# A Nanobody Against a ParE-Type Toxin from Rhodobacterales

The first residue of this target, a methionine, lies within the binding site itself, so the start of the chain forms part of the surface a binder must cover. The target is the toxin ParE1/3/4 from Rhodobacterales, a member of a family known as the toxin halves of bacterial toxin–antitoxin pairs. The binder is a nanobody, a single antibody domain that reaches its target mainly through three loops, CDR1, CDR2 and CDR3.

Target sequence: MRLRPRARADLLAIRDWGTERWGEDRAKEFLEGLIEAIERLEAHPEMGRPREAFGAGLRSIRHRGYVIFYEIDGGRPVIVAVIHERRNLAALQFGDALESE

Starting nanobody sequence: QVQLQESGGGLVQPGGSLRLSCAASGFIFNIPVMRWYRQAPGEEREFVAFITAYIGTTNYADSVKGRFTISRDNGKNTLYLQMNSLKPEDTAVYFCVALDWTLYESWGQGTQVTVSS

Co-folded model of the target and the binder:
């Protein structure tokens, strides 16, 4: 799973928010569902909706009230951000380097 | 830090079976996802299967569905891949991958599987 620093921070914030609201077990289960959705992108990187308005080659999928933004690099997804679907998506900026690899 | 060690690879004839193991050490486990990837010479890494800790959901690449079975032994911190009805196109280095609760991936060094007459 390849995450830009923003995407990793988004997922950890979701984990921490969920821990505060629901407790650790429910938060881990919720995060596991988001991770599972990201893992399915590894098998089918082009399954997401094109989002050219946010950047060339940017794509997204929706899962559990979140929009998962990603791009395809070397045939593999790189997760750019994980944003709550009610947030103003037009204000997003994506430019950080990859954290893993 | 999680350390991963794959074993069980080898040479097998088409139609044969192998069972890969991945022993995890160096950290007491609550790992949300473990995966198998494979890489044939000159190709990109390919997803094979994953298993989740809490729900126990398994998922497989279409190319291995019905032939491969992923499982884990929580008591031994070991991930398994049972590979049946092996084909020449399954020839690859197979990698165990663990994602910990801090969202860092750990990769094993890989084990070679060769399916040949």
């Amino acid at each position: 799973m390849r995450l830009r620093p923003r995407a990793r921070a988004d997922l950890l914030a979701i984990r921490d928010w969920g821990t505060e609201r629901w407790g650790e077990d429910r938060a881990k289960e919720f995060l596991e569902g988001l991770i599972e959705a990201i893992e399915r992108l590894e098998a089918h990187p082009e399954m997401g909706r094109p989002r050219e308005a946010f950047g060339a080659g940017l794509r997204s999928i929706r899962h559990r009230g979140y929009v998962i933004f990603y791009e395809i690099d070397g045939g593999r997804p790189v997760i750019v951000a994980v944003i709550h679907e009610r947030r103003n998506l037009a204000a997003l900026q994506f430019g950080d380097a990859l954290e893993s690899e | 830090q999680v350390q991963l060690q794959e074993s069980g690879g080898g040479l097998v004839q088409p139609g044969g079976s192998l069972r890969l193991s991945c022993a995890a050490s160096g950290f007491i486990f609550n790992i949300p996802v473990m995966r198998w990837y494979r890489q044939a010479p000159g190709e990109e890494r390919e997803f094979v299967a994953f298993i989740t800790a809490y729900i126990g959901t398994t998922n497989y690449a279409d190319s291995v569905k019905g032939r491969f079975t992923i499982s884990r032994d929580n008591g031994k911190n070991t991930l398994y891949l049972q590979m049946n009805s092996l084909k020449p196109e399954d020839t690859a280095v197979y990698f165990c991958v663990a994602l910990d609760w801090t969202l860092y991936e750990s990769w094993g060094q890989g084990t070679q599987v060769t399916v040949s007459s």

Both chains are numbered sequentially from their first residue, so the nanobody numbers do not follow an antibody scheme. Beside the target's Met1 lies a greasy patch made of Leu3, Leu11, Leu12, Leu31 and Ile35. Charge surrounds it: basic Arg8, Arg15, Lys28 and Arg40, and acidic Glu24, Glu32, Glu36 and Glu39. Everything reported here was computed, not measured: the structures are predictions, and each outcome is a judgement of the predicted interface. In each trial, mutations were made to the incumbent, the best design so far.

**Trial 1.** Phenylalanine 50 to tryptophan, in CDR2, was paired with leucine 99 to proline, in CDR3. The first enlarged an aromatic side chain; the second put a rigid residue into a loop. The starting design had no reliably predicted placement on the target, so the old contacts could not be read. The paired mutation was predicted to compromise affinity for the target, and the starting design remained the incumbent. The variant had no dependable placement either, so the contacts could not explain the result.

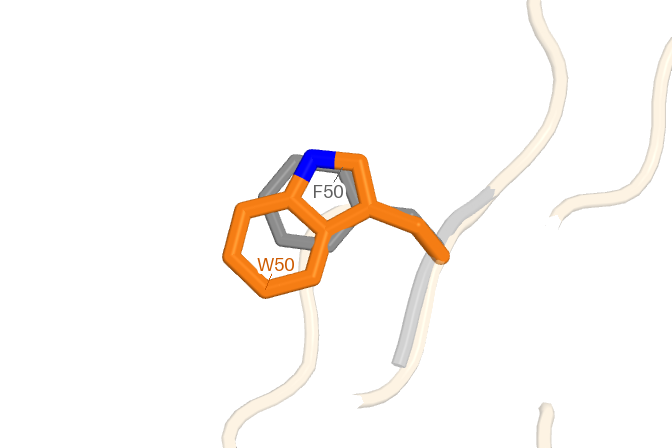
Phenylalanine 50 to tryptophan, with the old side chain in gray and the new one in orange; target residues are blue in these views, but none lay close enough to be drawn. Throughout, dashed lines are the polar contacts of just the one model drawn; the text goes by what most predictions agree on, which may be fewer bonds.

**Trial 2.** Two neighbors in CDR3 changed: threonine 102 to aspartate and leucine 103 to phenylalanine. Their earlier contacts were unknown, for the same reason. For this variant, we would expect binding to be stronger than the incumbent's, and both mutations were carried forward. The binder now had a confident predicted placement. Asp102 formed a salt bridge with the target's Arg15, and Phe103 settled against Leu3, Leu11, Leu12, Leu31 and Ile35. Opposite charges and shared greasiness probably helped, though the two mutations were not tested apart.

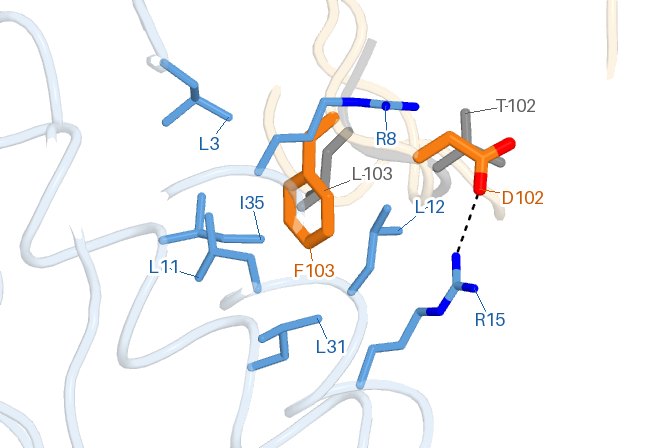
Leucine 103 to phenylalanine and threonine 102 to aspartate, near the target's Arg15, Leu11, Leu12, Leu31 and Ile35.

**Trial 3.** Tyrosine 54 to leucine, in CDR2, was combined with leucine 99 to isoleucine and glutamate 105 to glutamine, in CDR3. Tyr54 had lain against the target's Glu29, with its backbone hydrogen-bonded to Glu32. Leu99 had touched Met1 and Ile35, and the Glu105 side chain had hydrogen-bonded to the backbone of Met1. With all three in place, the binder appeared, by prediction, to underperform the incumbent, which was kept. Leu54 gained contact with Lys28 and Glu32, and Gln105 kept its hydrogen bond. Ile99, however, exchanged Ile35 for Glu39, a poorer partner for a greasy side chain, which may have contributed.

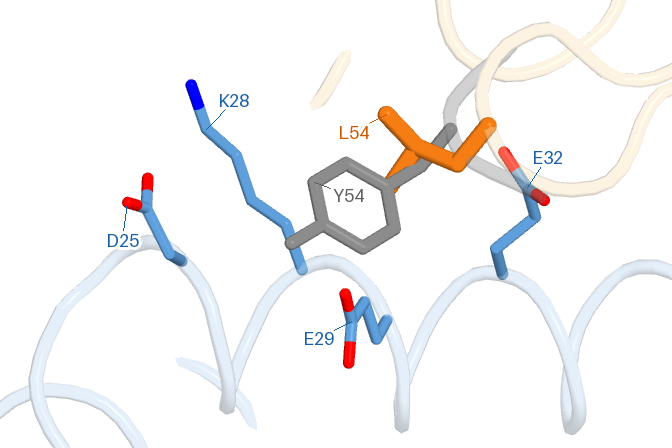
Tyrosine 54 to leucine, beside the target's Asp25, Lys28, Glu29 and Glu32.

**Trial 4.** Phenylalanine 29 to serine, in CDR1, joined alanine 53 to tryptophan and tyrosine 54 to arginine, in CDR2. Phe29 had made no steady contact. Ala53 and Tyr54 had each hydrogen-bonded to the target's Glu32 through the backbone, and Tyr54 had also touched Glu29. The predicted verdict for binding was improvement, and all three mutations were carried forward. Trp53 made no steady contact, and Ser29 only grazed Lys28. Arg54 kept its backbone hydrogen bond and lay against Glu32, where its positive charge plausibly suited the acid. No variant isolated that effect.

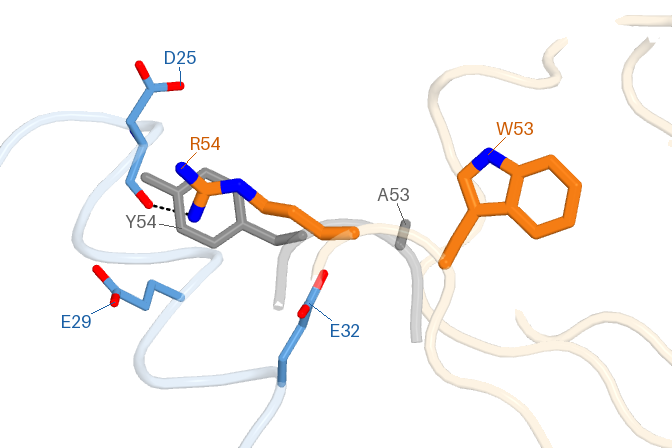
Tyrosine 54 to arginine and alanine 53 to tryptophan, near the target's Asp25, Glu29 and Glu32.

**Trial 5.** Arginine 54 to lysine was tried with leucine 99 to glycine and aspartate 102 to glutamate. In the incumbent, Arg54 rested on the target's Glu32, Leu99 covered Met1 and Ile35, and Asp102 paired with Arg15. What this combination produced, where the target was concerned, was weaker predicted binding, so the incumbent stood. Lys54 gained a salt bridge with Glu29, but Glu102 lost the one with Arg15, its backbone hydrogen-bonding to Arg8 instead. Gly99 touched nothing steadily. With no side chain to cover the greasy surface there, glycine was probably part of the problem.

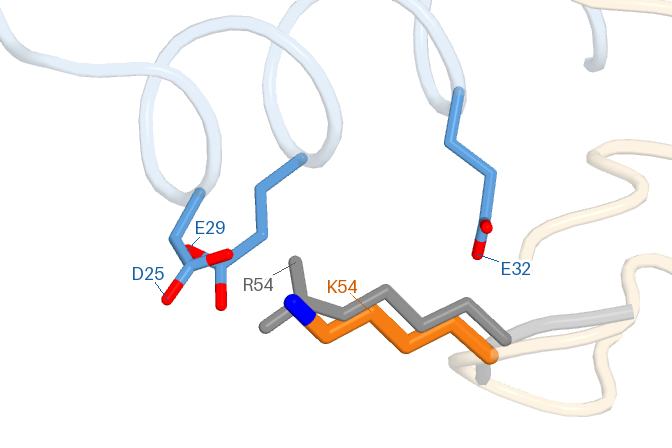
Arginine 54 to lysine, near the target's Asp25, Glu29 and Glu32.

**Trial 6.** Arginine 35 to isoleucine, in CDR1, accompanied phenylalanine 50 to tryptophan. The binder's Arg35 had formed a salt bridge with the target's Glu39, while Phe50 had lain across Glu36, Glu39 and Arg40. The double mutation was predicted to compromise affinity severely, and it was dropped. Trp50 kept Glu36 and Glu39 and gained a side-chain hydrogen bond to the backbone of Glu39. The binder's Ile35 hardly met Glu39 at all; an uncharged side chain cannot replace that ionic pairing, a likely part of the loss.

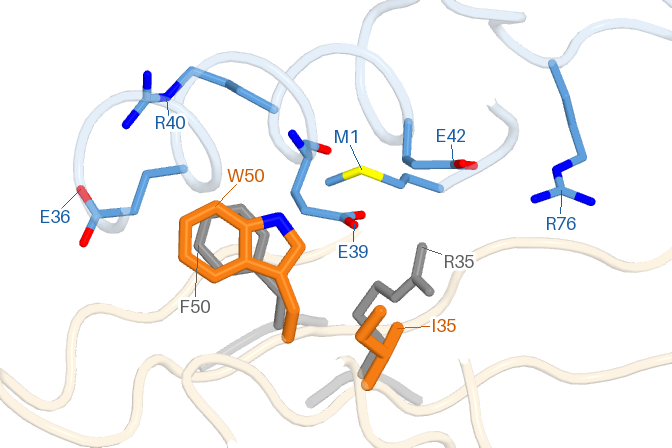
Phenylalanine 50 to tryptophan and arginine 35 to isoleucine, near the target's Glu36, Glu39 and Arg40.

**Trial 7.** Phenylalanine 103 to tyrosine and glutamate 105 to leucine both altered CDR3. Phe103 had packed against the target's Leu11, Leu12 and Ile35, and the Glu105 side chain had hydrogen-bonded to the backbone of Met1. For this variant, we would expect binding to be much weaker than the incumbent's, which was retained. The predicted placement was no longer trustworthy, so there were no new contacts from which to draw a reason.

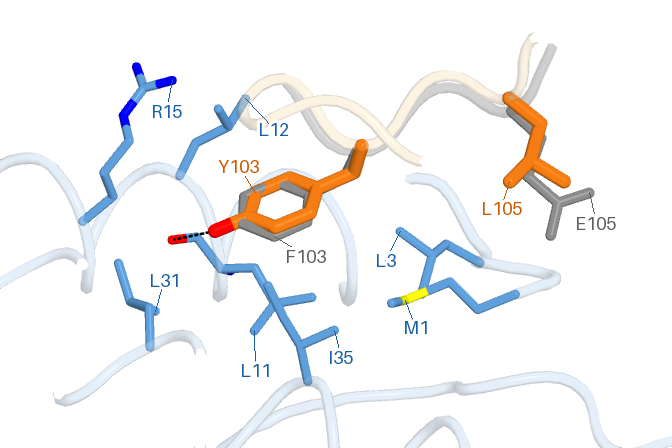
Phenylalanine 103 to tyrosine and glutamate 105 to leucine, near the target's Met1, Leu11, Leu12 and Ile35.

**Trial 8.** Isoleucine 55 to serine, in CDR2, was made together with tyrosine 104 to glutamine, in CDR3. Ile55 had just grazed the target's Glu32, whereas Tyr104 had lain against Arg8. With both in place, the binder appeared, by prediction, to outbind the incumbent, and both were carried forward. Gln104 largely gave up Arg8. Ser55 hydrogen-bonded to Glu32 through both backbone and side chain. A small polar residue probably suited that acid better than a greasy one, though the share of each mutation is unknown.

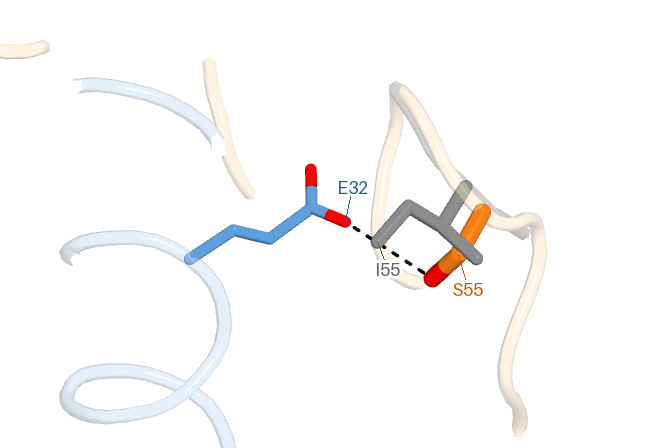
Isoleucine 55 to serine, beside the target's Glu32.

**Trial 9.** Aspartate 102 to threonine was paired with phenylalanine 103 to tyrosine. Asp102 had held the target's Arg15 by a salt bridge and Arg8 by a backbone hydrogen bond; Phe103 had shared Arg8 and covered Leu11, Leu12 and Ile35. The predicted verdict for binding was impairment, and the incumbent stayed. Thr102 kept only the backbone hydrogen bond. Tyr103 preserved its predecessor's contacts and added a side-chain hydrogen bond to the backbone of Leu11. Even so, placing a polar hydroxyl among greasy residues may have carried a cost.

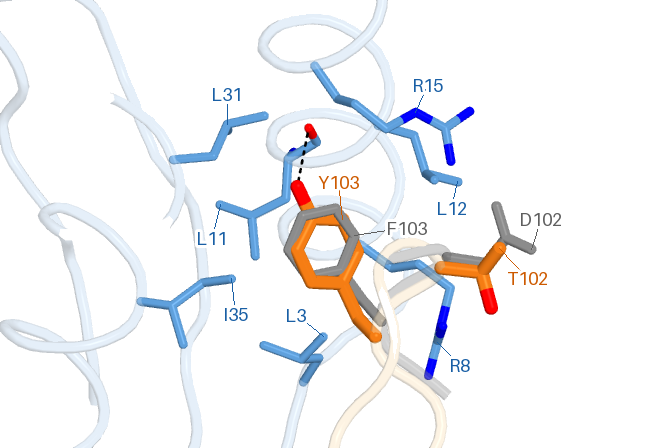
Phenylalanine 103 to tyrosine and aspartate 102 to threonine, near the target's Arg8, Leu11, Leu12 and Arg15.

**Trial 10.** Threonine 57 to histidine, in CDR2, was combined with glutamate 105 to phenylalanine, in CDR3. Thr57 had touched the target's Glu36, and the Glu105 side chain had hydrogen-bonded to the backbone of Met1. What the pair produced, where the target was concerned, was weaker predicted binding, and neither mutation was kept. His57 added a hydrogen bond to Glu36. Phe105 still rested on Met1, but its hydrocarbon side chain could not form the lost hydrogen bond, a plausible reason for the decline.

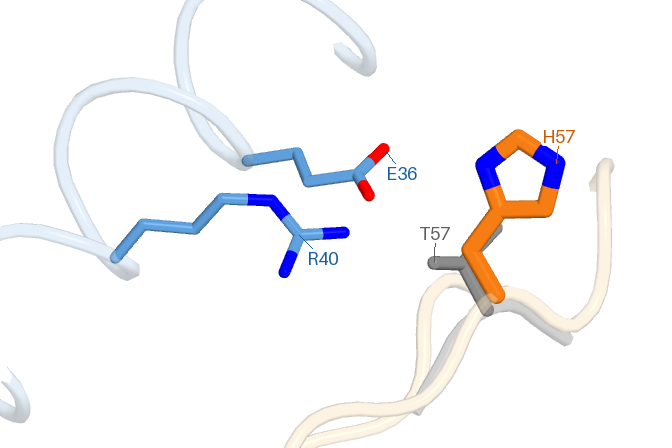
Threonine 57 to histidine, near the target's Glu36 and Arg40.

**Trial 11.** Proline 32 to leucine, in CDR1, accompanied tryptophan 101 to leucine, in CDR3. Pro32 had touched the target's Ile35. Trp101 had covered Lys28 and Leu31 while its backbone hydrogen-bonded to Arg15. The double mutation was predicted to boost affinity for the target and was carried forward. Leu101 kept the backbone hydrogen bond and lay on Arg15 and Lys28. Leu32 reached Lys28 and Leu31, and Phe50 gained Ile35. Better greasy contact around Leu31 and Ile35 may explain the gain, although neither mutation was isolated.

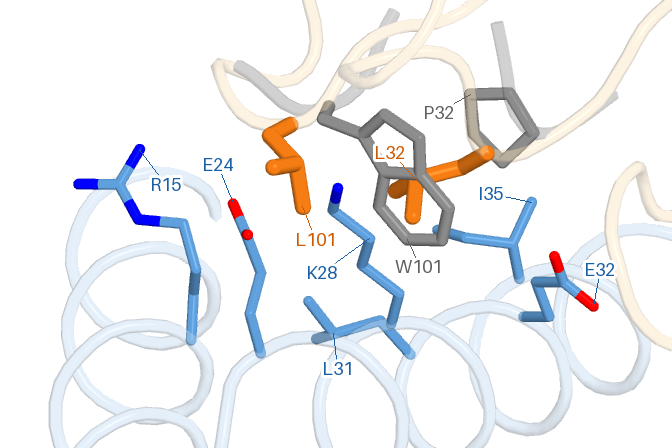
Tryptophan 101 to leucine and proline 32 to leucine, near the target's Arg15, Lys28, Leu31 and Ile35.

**Trial 12.** Arginine 54 to glutamine was tried with aspartate 102 to methionine. Arg54 had lain against the target's Glu32 but also uncomfortably near the like-charged Lys28; Asp102 had paired with Arg15. For this variant, we would expect binding to be on par with the incumbent's, which was kept. Gln54 hydrogen-bonded through its side chain to the backbone of Asp25, and Met102 touched Leu12. Both retained their backbone hydrogen bonds, to Glu32 and Arg8. The new contacts may have offset the lost charge pairing.

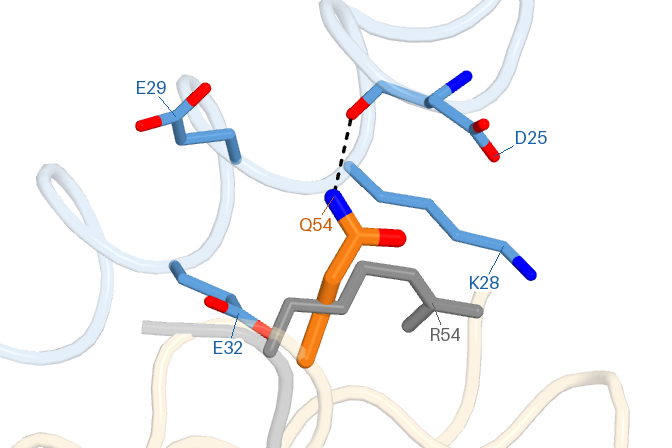
Arginine 54 to glutamine, near the target's Asp25, Lys28, Glu29 and Glu32.

**Trial 13.** Asparagine 30 to aspartate, in CDR1, joined phenylalanine 103 to isoleucine and glutamine 104 to isoleucine, in CDR3. Asn30 had made no steady contact, and Gln104 had only skimmed the target's Arg8. Phe103 had covered Leu11, Leu12, Leu31 and Ile35. With all three in place, the binder appeared, by prediction, to match the incumbent, which was not replaced. Ile103 still met Leu11 and Leu12 but lost Leu31 and Ile35. Asp30 formed a salt bridge with Lys28, despite acidic Glu24 nearby; that attraction may have compensated.

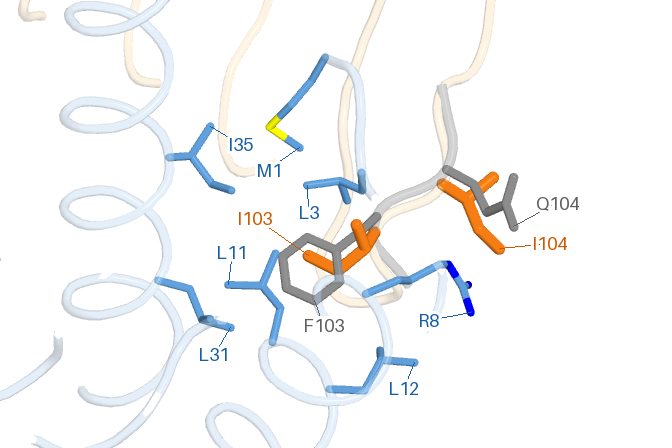
Phenylalanine 103 to isoleucine and glutamine 104 to isoleucine, near the target's Arg8, Leu11, Leu12 and Leu31.

**Trial 14.** Phenylalanine 50 to aspartate was paired with phenylalanine 103 to tyrosine. Phe50 had touched the target's Ile35, Glu36 and Glu39, while Phe103 had filled the leucine patch. The predicted verdict for binding was severe impairment, and the incumbent stood. Tyr103 stayed in the patch and hydrogen-bonded to the backbone of Leu11, though it lost Leu31. Asp50 was left close to Glu36, and repulsion between two negative charges was a likely contributor.

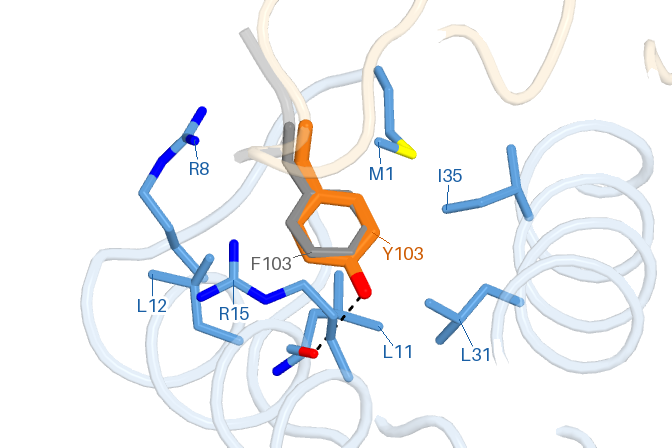
Phenylalanine 103 to tyrosine, near the target's Met1, Leu11, Leu12 and Ile35.

**Trial 15.** Asparagine 30 to phenylalanine, arginine 35 to threonine and arginine 54 to phenylalanine were introduced together. Asn30 had touched nothing steadily, Arg35 had formed a salt bridge with the target's Glu39, and Arg54 had lain on Lys28 and Glu32. What the trio produced, where the target was concerned, was weaker predicted binding, so none was kept. Phe30 made no steady contact, and Phe54 kept only the backbone hydrogen bond to Glu32. Thr35 also lost its contact; without a charge, it could not maintain the pairing with Glu39, which probably mattered.

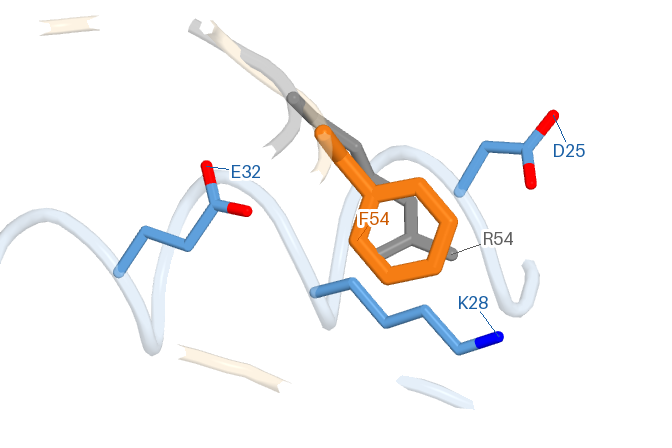
Arginine 54 to phenylalanine, near the target's Asp25, Lys28 and Glu32.

**Trial 16.** Leucine 32 to isoleucine was combined with aspartate 102 to glycine. Leu32 had rested on the target's Lys28 and Leu31, and Asp102 had paired with Arg15. The double mutation was predicted to compromise affinity for the target, and the incumbent was retained. Gly102 kept the backbone hydrogen bond to Arg8 but had no side chain to meet Arg15. The binder's Ile32 now touched Glu32 rather than Leu31, and trading a greasy neighbor for a charged one may have hurt.

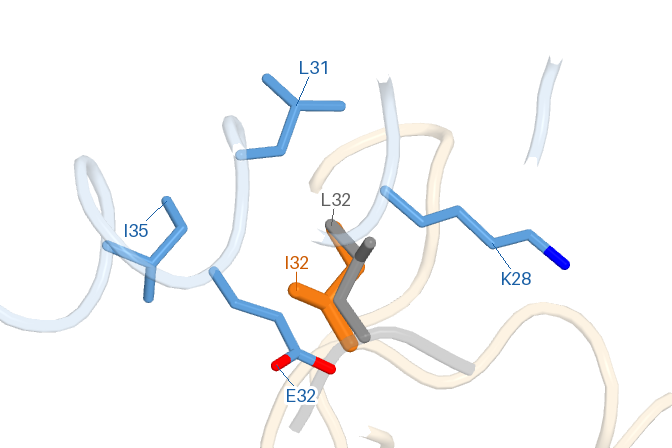
Leucine 32 to isoleucine, near the target's Lys28, Leu31, Glu32 and Ile35.

**Trial 17.** Threonine 57 to arginine was tried with aspartate 102 to serine. Thr57 had touched the target's Glu36, and Asp102 had held Arg15 by a salt bridge. For this variant, we would expect binding to be on par with the incumbent's, and neither mutation was carried forward. Ser102 kept the backbone hydrogen bond to Arg8 but lost Arg15. Arg57 formed a salt bridge with Glu36, so one charge pair may simply have replaced another.

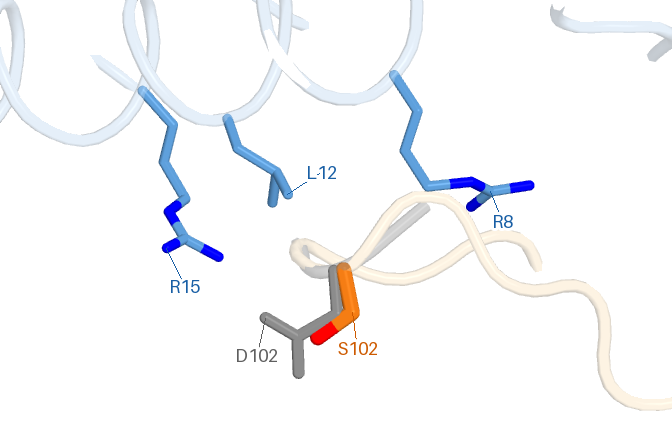
Aspartate 102 to serine, near the target's Arg8, Leu12 and Arg15.

**Trial 18.** Leucine 32, phenylalanine 50 and arginine 54 all became tyrosine. Leu32 had touched the target's Lys28 and Leu31; Phe50 had covered Ile35, Glu36 and Glu39; Arg54 had lain on Lys28 and Glu32. With all three in place, the binder appeared, by prediction, to fall far short of the incumbent, which was kept. Tyr32 and Tyr54 touched more residues than before, so contact number alone did not explain the result. Tyr50 gained a hydrogen bond to Glu36 but lost Ile35, and that lost greasy contact may have contributed.

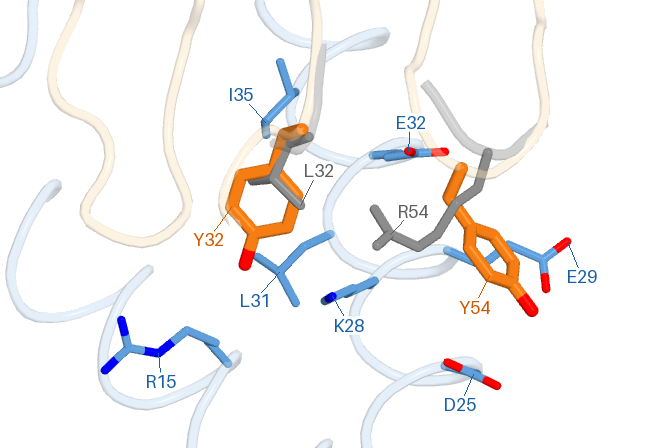
Arginine 54 to tyrosine and leucine 32 to tyrosine, near the target's Lys28, Glu29, Leu31 and Glu32.

**Trial 19.** Valine 33 to alanine, in CDR1, joined threonine 57 to tyrosine, in CDR2, and glutamine 104 to arginine, in CDR3. Val33 had touched the target's Ile35, Thr57 had touched Glu36, and Gln104 had skimmed Arg8. The predicted verdict for binding was improvement, and all three mutations were carried forward. Ala33 nearly lost Ile35, and Arg104 lay against the like-charged Arg8. Tyr57 spread over Glu36, Glu39 and Arg40; its larger surface was a plausible source of the gain. Nearby, Leu32 gained Ile35, Arg54 a salt bridge with Glu32, and Asn59 a hydrogen bond to Glu39.

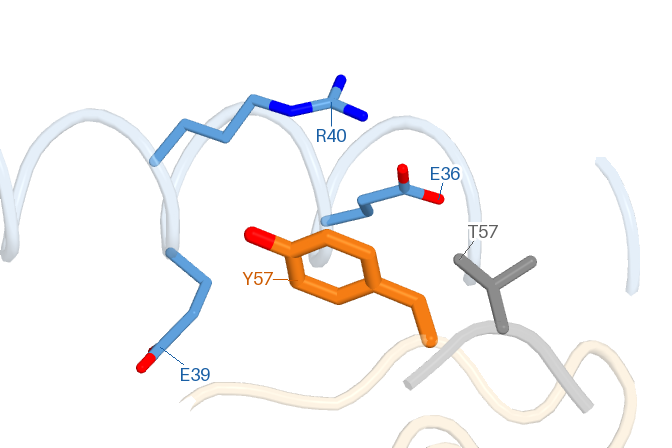
Threonine 57 to tyrosine, near the target's Glu36, Glu39 and Arg40.

The design from Trial 19 was the overall best. It was predicted to bind far better than the starting nanobody, with a confident placement on the target.

Final nanobody sequence: QVQLQESGGGLVQPGGSLRLSCAASGFISNILAMRWYRQAPGEEREFVAFITWRSGYTNYADSVKGRFTISRDNGKNTLYLQMNSLKPEDTAVYFCVALDLDFRESWGQGTQVTVSS

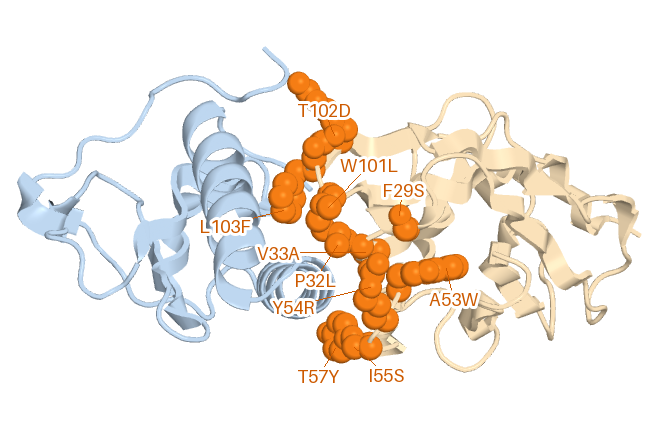
The whole final complex, with the target in pale blue, the binder in pale orange and the side chains that differ from the start as orange spheres.

**What this target wants from a binder.** The predictions favor a greasy center with matched charges around it. Because mutations were always made in groups, these lessons are tendencies.

Position 103 carries the center and favors a large, nonpolar side chain against Leu11, Leu12, Leu31 and Ile35. Phenylalanine served there; tyrosine accompanied a decline each time, while isoleucine was tolerated in its one combination. Leucine suits position 99, over Met1 and Ile35, and position 32, near Leu31. Phenylalanine is favored at position 50, where tryptophan, aspartate and tyrosine all appeared in weaker variants.

Around that center, position 35 favors arginine to pair with Glu39, and position 55 favors serine to hydrogen-bond with Glu32. Position 57 favors a broad tyrosine over Glu36, Glu39 and Arg40. Position 105 favors glutamate, whose side chain holds the backbone of Met1; leucine and phenylalanine cannot do so, and glutamine, which can, still appeared in a weaker variant.

Other positions are more forgiving. Arginine 54 suits Glu32, yet glutamine was tolerated. Aspartate 102 suits Arg15, but methionine and serine each appeared without a net loss, so that salt bridge does not look indispensable. Position 104 accepted several side chains and teaches little.

The things to avoid are an acid beside Glu36, an uncharged replacement for arginine 35, a polar hydroxyl in the leucine patch, and the loss of greasy cover over Ile35. Extra contacts are no substitute for suitable chemistry.